Editing an antibody Fv against an Rrf2 family regulator

The target is an Rrf2 family transcriptional regulator from Candidatus Marinimicrobia: MIQVTKAGEYGLRALAYLVNQGPGVKVSIAEISQARQIPEPYLRKLLKPLIQKGILVSIRGVAGGVMVGRPLEEITFLEVIEALEGPINLNTCLVHNETCQFIGDCGMHPVWIEAQEAMFKILGGKTLNALLDPH

The starting binder, with VH and VL each numbered sequentially: VH: EVQLVESGGGLVQPGGSLRLSCAASGYTLRTYYINWVRQAPGKGLEWVGDILYYFGTTNYNQNFKDRFTISRDKSKNTAYLQMNSLRAEDTAVYYCARNLYPGSAASSMAYWGQGTLVTVSS VL: DIQMTQSPSSLSASVGDRVTITCRASESVSDLLDDYLNWFQQKPGKAPKLLIYSADNLQSGVPSRFSGSGSGTDFTLTISSLQPEDFATYYCHQAYSVTQAFGQGTKVEIK

A model of the two together, with the target as the first chain:
């Protein structure tokens, strides 16, 4: 079964909360933690790669926190998932072609490539606008 | 290539004003933190303040808060340090510096300009 | 404001020596996520250069003889084998509070 990890699930849950606060709105870590039921130490770990990629920006100070760092239409689901999960591959032969002795003649390898490209097209074509609540 | 260039330094009389510029080339400053740091002759480094470029949020060393203002112009990809009521002790080389990561306040001043000299004397 | 105190203010050492410089913050500059302590090198007439960020991360292009350690209030920069090009002044810096600060600097002289 292919599924996001706990990091991916909680990271997207935190982002959905942030996104709905609006552009330029700073939200404390404690507020996100309470609103999304994510322990603060774990939440800080999830947010670090998002901050380093510029998806979020961190704000210093006693009432510090995070806010969305780019227009939502510029942030794809793919880049968020890869920041949280690392590079995604559907099969090991897509990571290290030399690990499969049948690469040149493998009927399954082209299928895995096609499936992965389709997934990346969808995730790369969807932006964080999709997380906005209707109204 | 990450480049920052300071400009606007020079000789100014006590009580005068001067505006320094920090221009980025080869990339857009977007959500980077930009710092201003100064160094008086023969002295150590002194943090002046910073700006979260895209949003315009600023923080200041308390010693300068009433006389210095940090700002930016997004259309020019440039940050500014406005210095008013200058004194002889403000004589220094002024640097701008950008943080390593675009969203991070924690990773600091990875890229520096060459500095611009401000001399305050009569 | 968080005061940053370096020790020593200056030192002399021979090429090949192990050099340590300490930095003490008046309050913790660490949280559960990070240590907000950086180290800079500055040579005469040049802009400062980032050596170590987040207490122990080596900046790209910095020789592996440089290392950082510590957390909370007490931090150390180590040069494992001093080279002639390491003659410089070294600064610690905290980015934890809204008011950032540098230490007073440590001048390292060769020989």
């Amino acid at each position: 079964m292919i599924q996001v990890t706990k990091a991916g699930e909680y990271g997207l849950r935190a982002l959905a909360y942030l996104v709905n606060q609006g552009p330029g709105v700073k939200v404390s870590i404690a507020e996100i933690s309470q609103a999304r039921q994510i322990p603060e130490p774990y939440l800080r770990k999830l947010l670090k790669p998002l901050i380093q990629k510029g998806i979020l920006v961190s704000i210093r100070g006693v009432a510090g926190g995070v806010m969305v760092g780019r227009p939502l239409e510029e942030i794809t689901f793919l880049e968020v998932i890869e920041a949280l999960e690392g590079p995604i591959n559907l099969n090991t032969c897509l990571v290290h072609n030399e690990t499969c002795q049948f690469i040149g003649d493998c009927g399954m390898h082209p299928v895995w490539i096609e499936a992965q490209e389709a997934m990346f097209k969808i995730l790369g074509g969807k932006t964080l606008n999709a997380l906005l609540d209707p109204h | 290539e990450v480049q920052l260039v300071e400009s606007g330094g020079g000789l100014v009389q006590p009580g005068g004003s001067l505006r320094l510029s920090c221009a980025a080339s080869g990339y857009t400053l977007r959500t980077y933190y930009i710092n201003w740091v100064r160094q008086a002759p023969g002295k150590g480094l002194e943090w002046v303040g910073d700006i979260l470029y895209y949003f315009g949020t600023t923080n200041y060393n308390q010693n300068f808060k009433d006389r210095f203002t940090i700002s930016r112009d997004k259309s020019k990809n440039t940050a500014y340090l406005q210095m008013n009521s200058l004194r002889a002790e403000d004589t220094a080389v002024y640097y701008c510096a950008r943080n390593l990561y675009p969203g991070s306040a924690a990773s600091s001043m990875a890229y520096w300009g060459q500095g611009t000299l401000v001399t305050v004397s009569s | 404001d968080i005061q940053m105190t370096q020790s020593p203010s200056s030192l002399s050492a021979s090429v090949g020596d192990r050099v340590t410089i300490t930095c003490r913050a008046s309050e913790s500059v660490s949280d559960l996520l990070d240590d907000y302590l950086n180290w800079f090198q500055q040579k005469p007439g040049k802009a400062p250069k980032l050596l170590i960020y987040s207490a122990d991360n080596l900046q790209s292009g910095v020789p592996s003889r440089f290392s950082g350690s510590g957390s909370g209030t007490d931090f150390t920069l180590t040069i494992s084998s001093l080279q002639p090009e390491d003659f410089a002044t070294y600064y610690c810096h905290q980015a934890y509070s809204v008011t950032q600060a540098f230490g007073q600097g440590t001048k390292v002289e060769i020989k």

Every structure and binding effect described here is a computational prediction, not a measurement.

Problem 1. How would you characterise the impact of VH N59S with VL L33E on the bound state?

Solution. It is predicted to be greatly destabilised, so the start remains the working design. VH N59 grazes target R60, and VL L33 rests against target R44. Glutamate might seem a natural partner for arginine, but it sacrifices leucine's hydrophobic surface. The edited binder cannot be placed reliably, leaving the cause uncertain.

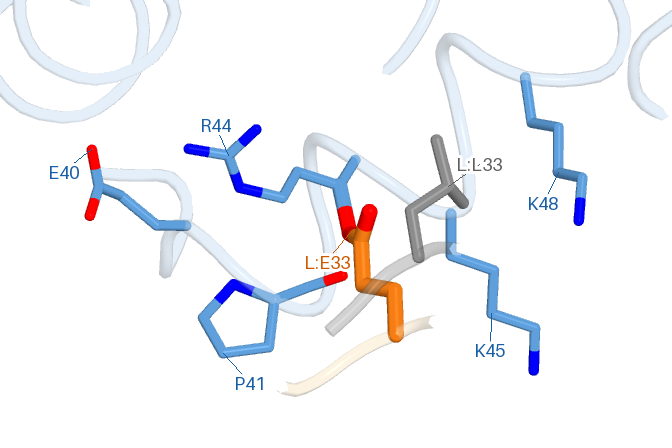
VL L33E near target P41, R44 and K48, with the old side chain gray, the new one orange and target residues blue. Throughout, dashed lines are the polar contacts of just the one model drawn; only those that persist from model to model count as bonds in the text.

Problem 2. Would VH F55Y with VL Y96L likely compromise the binder's hold on the target?

Solution. Unlikely; the hold is predicted to tighten, and both edits are kept. VH Y55 preserves the ring's contact with target M67 and adds a hydrogen bond to the target V68 backbone. VL Y96 only brushes target R60, whereas L96 makes a backbone-to-backbone hydrogen bond with target G61. Nearby, VH L52 and Y54 settle against target V57 and P71, respectively. Either edit could explain the gain.

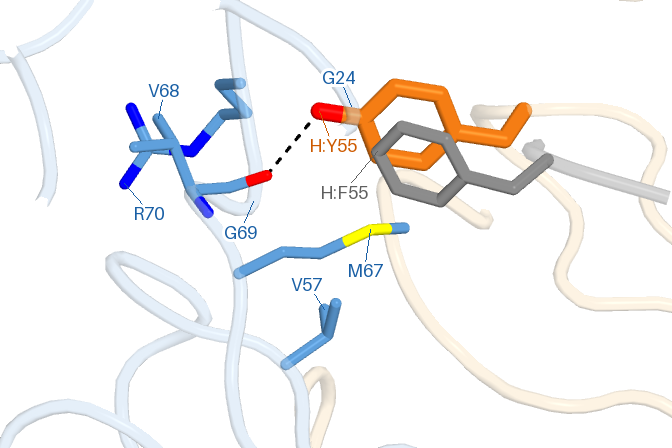
VH F55Y near target V57, M67 and V68.

Problem 3. Would swapping the working design for one with VH Y53F/Y54V and VL Q100D improve our hit?

Solution. No, it is a predicted setback, and the edits are dropped. VH position 53 has no lasting contact either way. Shrinking VH Y54 to valine gives up packing against target P71, while VL D100 turns a packing contact with target R60 into a salt bridge. VL also loses backbone hydrogen bonds to target R44 and G61, so the losses may outweigh the new charge pair.

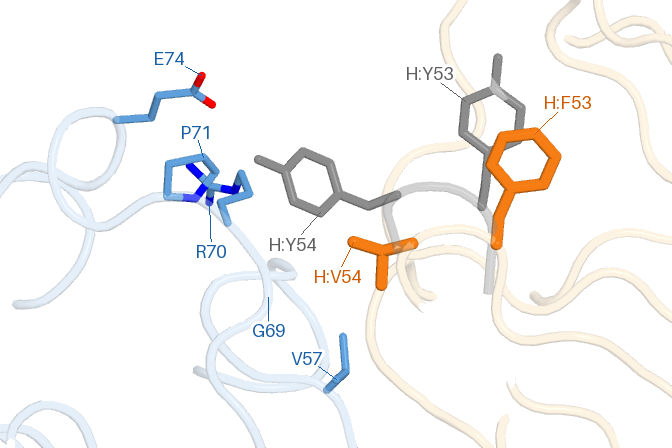
VH Y53F/Y54V near target V57, G69 and P71.

Problem 4. After VH Y33W and VL A95S, how well does this binder bind?

Solution. Much less well, by prediction, so the working design stands. VH Y33 hydrogen-bonds to the target S58 backbone and leans on target R60, which VL A95 grazes. A bulkier ring might fit poorly in these surroundings, but there is no dependable model of the new complex, and neither edit is tested alone.

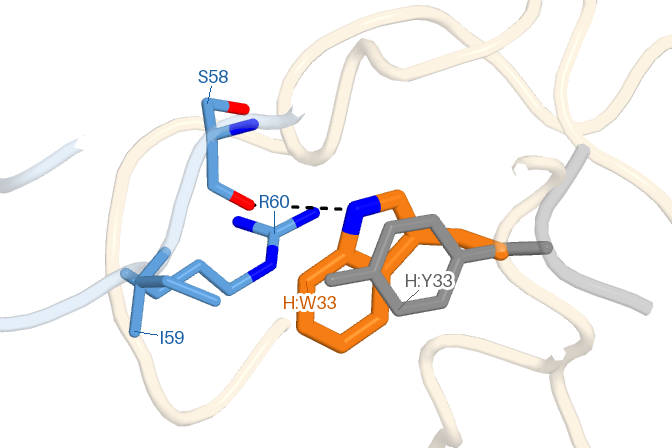
VH Y33W near target S58, I59 and R60.

Problem 5. Compare the design carrying VH Y54V/T57I and VL A95S/Q100D with the working design: which binds more tightly?

Solution. The edited one is predicted to, and it becomes the working design. VH T57 has no stable partner, whereas isoleucine reaches target M67, a good hydrophobic match. VL S95 still only grazes target R60, but VL D100 forms a salt bridge with that arginine and the VL S97 backbone hydrogen-bonds to it. VH V54 again gives up target P71. Since VH Y54V and VL Q100D also appear in design 3, the accompanying edits probably make the difference.

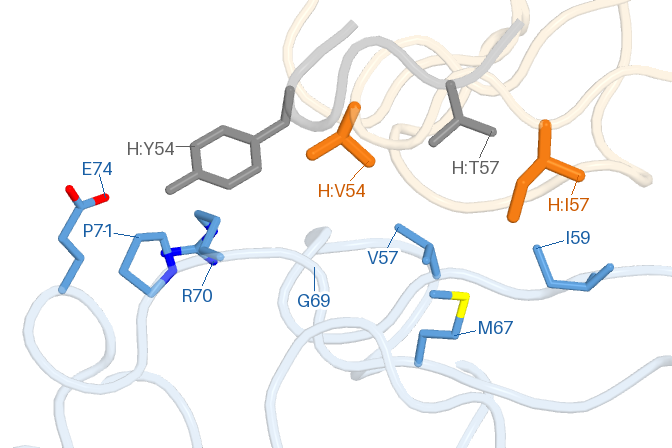
VH Y54V/T57I near target V57, M67 and P71.

Problem 6. Does VH N99R/A106S leave binding intact?

Solution. Yes, and predicted binding improves, so both edits stay. Neither original residue holds a lasting contact, nor does VH S106. VH R99 puts a positive charge close to target R60, normally unfavourable, and VH A105 loses its backbone hydrogen bond to that residue. The contacts do not explain this gain.

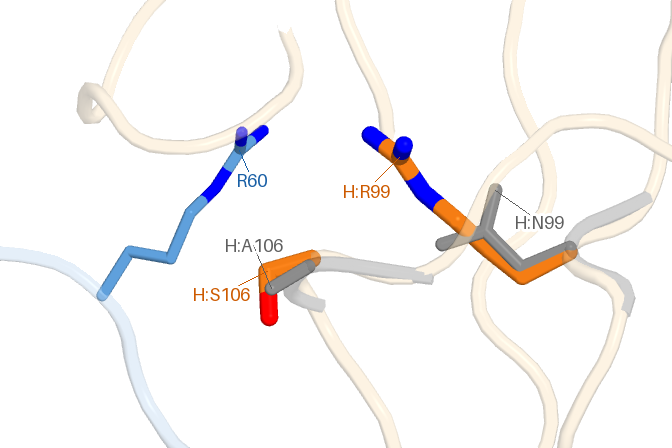
VH N99R/A106S near target R60.

Problem 7. How does VH T31I/A105P affect the bound state?

Solution. The modelled bound state is severely destabilised, and the edits are discarded. VH T31 sits against target V57 and G69, while VH A105, in CDR-H3, touches target R60 and hydrogen-bonds through its backbone to target S58. Proline lacks an amide hydrogen and restricts loop shape, and isoleucine adds bulk. Either could disrupt the fit, but no trustworthy pose emerges.

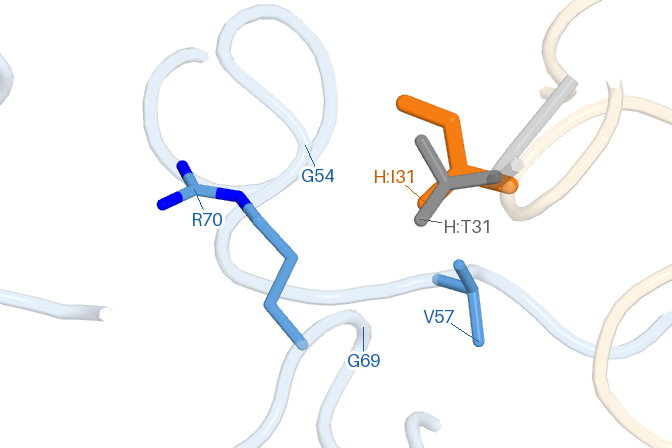
VH T31I near target V57 and G69.

Problem 8. Would VH Y33G/S104W likely compromise the binder's hold?

Solution. Yes, the predicted hold is far weaker, and neither edit is kept. VH W104 covers target K48, I51 and Q52, where serine makes little contact. However, VH G33 loses the hydrogen bond to target S58, and the salt bridge from VL D34 to target K48 disappears. The extra packing apparently cannot replace these polar anchors.

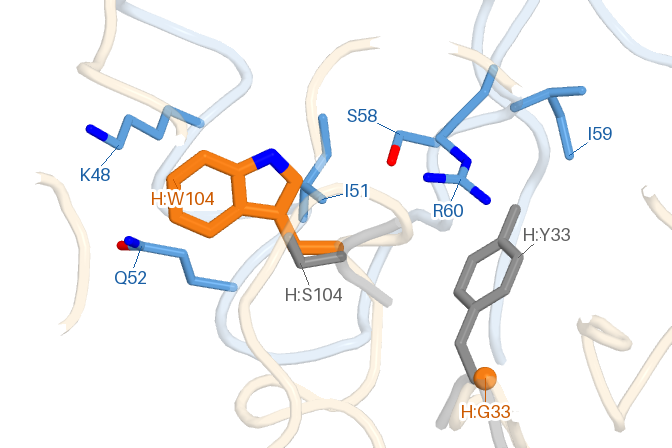
VH Y33G/S104W near target K48, I51, Q52 and S58.

Problem 9. Would switching to the design with VH D50Y/L52Q and VL L33F/S97T improve our hit?

Solution. No, the prediction is a major setback, so nothing changes. In the working design, VH D50 and the VL S97 backbone engage target R60, VH L52 meets target V57, and VL L33 lies along target R44 and K45. Removing a salt bridge and making a hydrophobic contact polar are plausible costs, though the new complex is too uncertain to assign blame.

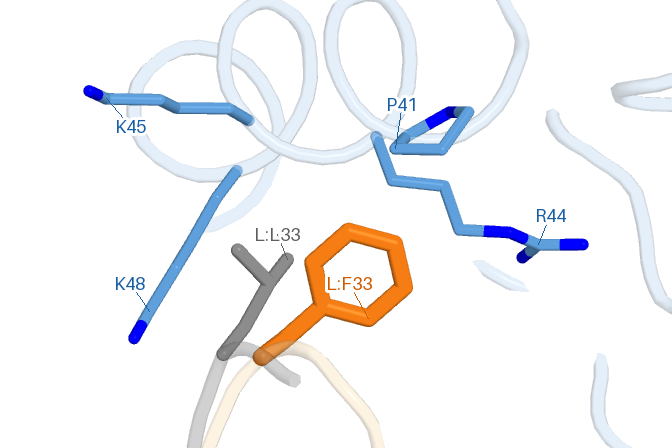
VL L33F near target R44 and K45, with the variant laid onto the earlier design's pose.

Problem 10. After VH A105E and VL S97Q, how well does this binder bind?

Solution. It is expected to bind far less well, and the edits are set aside. VL Q97 retains the backbone hydrogen bond to target R60. VH E105, despite its complementary charge, loses alanine's contacts with target R60 and S58. VH Y101 and P102 also leave target Q52, suggesting that CDR-H3 shifts to accommodate the longer side chain.

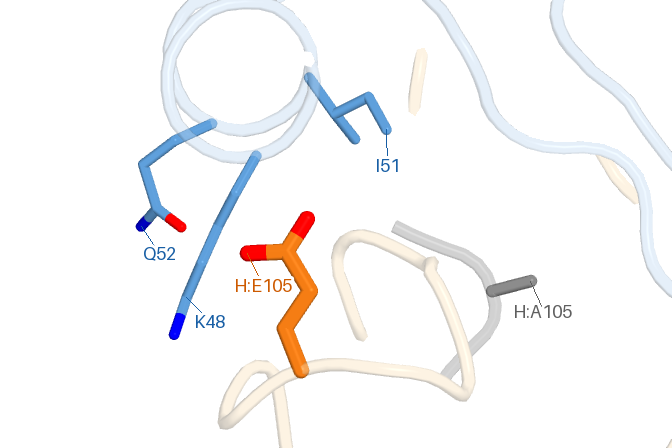
VH A105E with target K48, I51 and Q52, the old binder laid onto the new pose.

Problem 11. Which binds more tightly, the working design or one with VH T31W/L52V/S104I and VL L33E?

Solution. The working design does, by a wide predicted margin, and it stays. The edits resize VH T31 and L52, both touching target V57, enlarge VH S104 beside target I51 and S58, and replace the VL leucine against target R44 and K45. No reliable placement results. Every design editing VH T31 or VL L33 has fared badly, though always with other edits present.

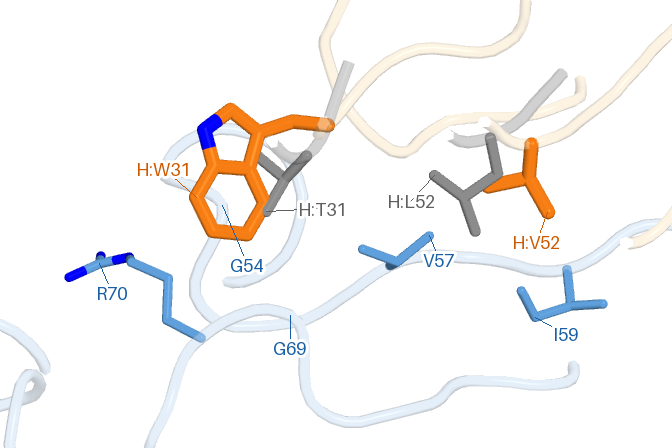
VH T31W/L52V near target V57, I59 and G69.

Problem 12. Does VH R99Y/P102D leave binding intact?

Solution. No, computed binding is badly impaired, and both edits are dropped. Tyrosine removes the like charge near target R60, but aspartate replaces a proline nestled against target Q52, K53 and G54. Losing that rigid, nonpolar ring may unsettle CDR-H3, or VH R99 may matter more than its contacts suggest. Without a credible pose, both remain possible.

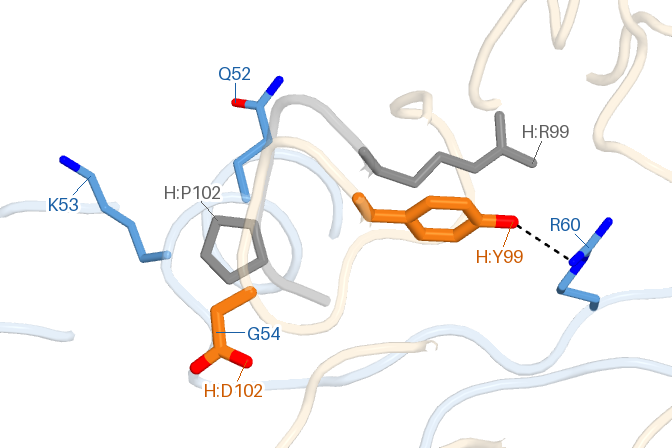
VH R99Y/P102D near target Q52, K53, G54 and R60.

Problem 13. How would you characterise the impact of VH I57T/Y101D/A105S on the bound state?

Solution. It is predicted to be about unaltered, so the working design is retained. VH T57 touches target I59 instead of M67, and VH D101 meets target Q52 as tyrosine does. VH S105 keeps alanine's contacts and adds a hydrogen bond to target S58. The edits may each be tolerated, or their effects may cancel.

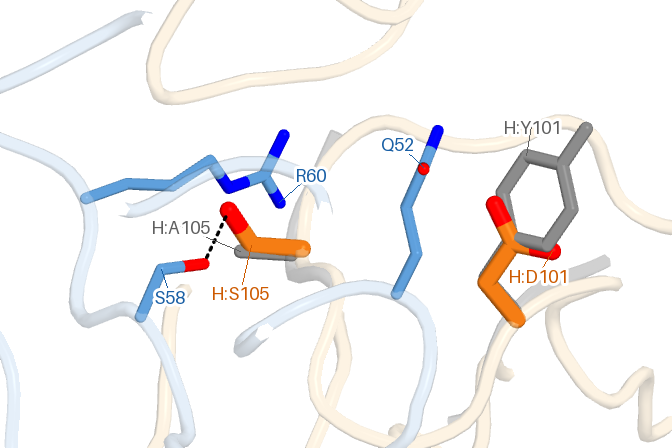
VH Y101D/A105S near target Q52, S58 and R60.

Problem 14. Would VH Y33W with VL Q59L/T99P likely compromise the binder's hold?

Solution. Unlikely; the modelled hold tightens, and all three edits are kept. VH W33 preserves the hydrogen bond to the target S58 backbone and adds packing against target I59, as does VH I57. VL L59 and P99 make no persistent contact. Target R60 regains its hydrogen bond with VH A105 and loses the one with VL S97. Given design 4, tryptophan's value probably depends on its surroundings.

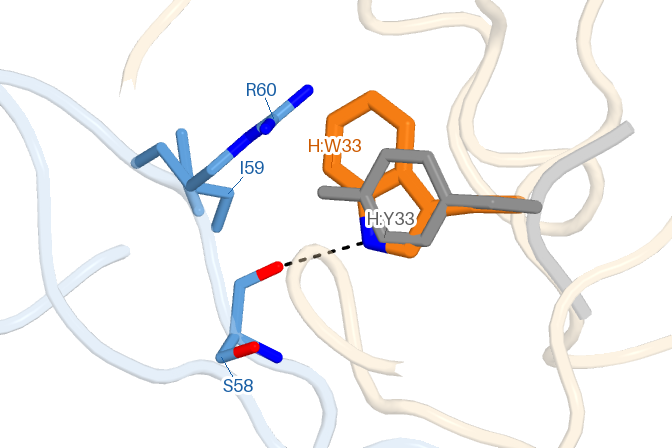
VH Y33W beside target S58, I59 and R60.

Design 14 is the best overall, predicted to bind far better than the start. It carries VH Y33W/Y54V/F55Y/T57I/N99R/A106S and VL Q59L/A95S/Y96L/T99P/Q100D.

Its sequence: VH: EVQLVESGGGLVQPGGSLRLSCAASGYTLRTYWINWVRQAPGKGLEWVGDILYVYGITNYNQNFKDRFTISRDKSKNTAYLQMNSLRAEDTAVYYCARRLYPGSASSSMAYWGQGTLVTVSS VL: DIQMTQSPSSLSASVGDRVTITCRASESVSDLLDDYLNWFQQKPGKAPKLLIYSADNLLSGVPSRFSGSGSGTDFTLTISSLQPEDFATYYCHQSLSVPDAFGQGTKVEIK

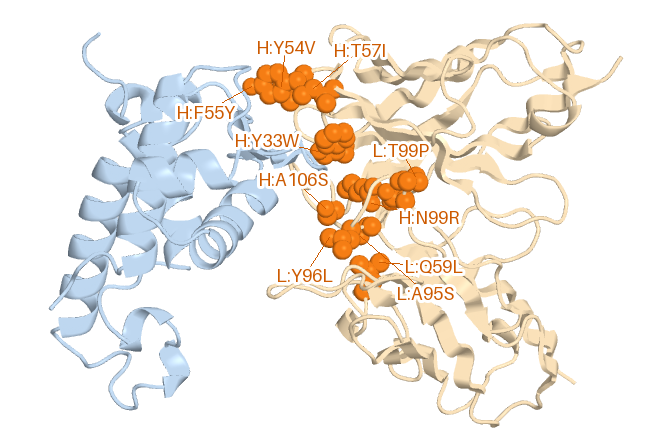
The final complex, with the target pale blue, the binder pale orange and side chains that differ from the start as orange spheres.

The predictions favour a binder that covers the target's strand residues V57, I59 and M67 with hydrophobic side chains at VH 52 and 57 and hydrogen-bonding aromatics at VH 33 and 55. They favour acids at VH 50 and VL 100 for target R60, and at VL 34 for target K48, while VH R30 pairs with target E74. CDR-H3 appears to need proline at VH 102 and small residues at VH 103 to 105, letting its backbone reach target S58.

The changes to avoid seem to be bulk at VH 31 or 104, glycine at VH 33, proline or glutamate at VH 105, and replacement of VH D50 or VL L33. Because the edits come in groups, each of these preferences remains an inference.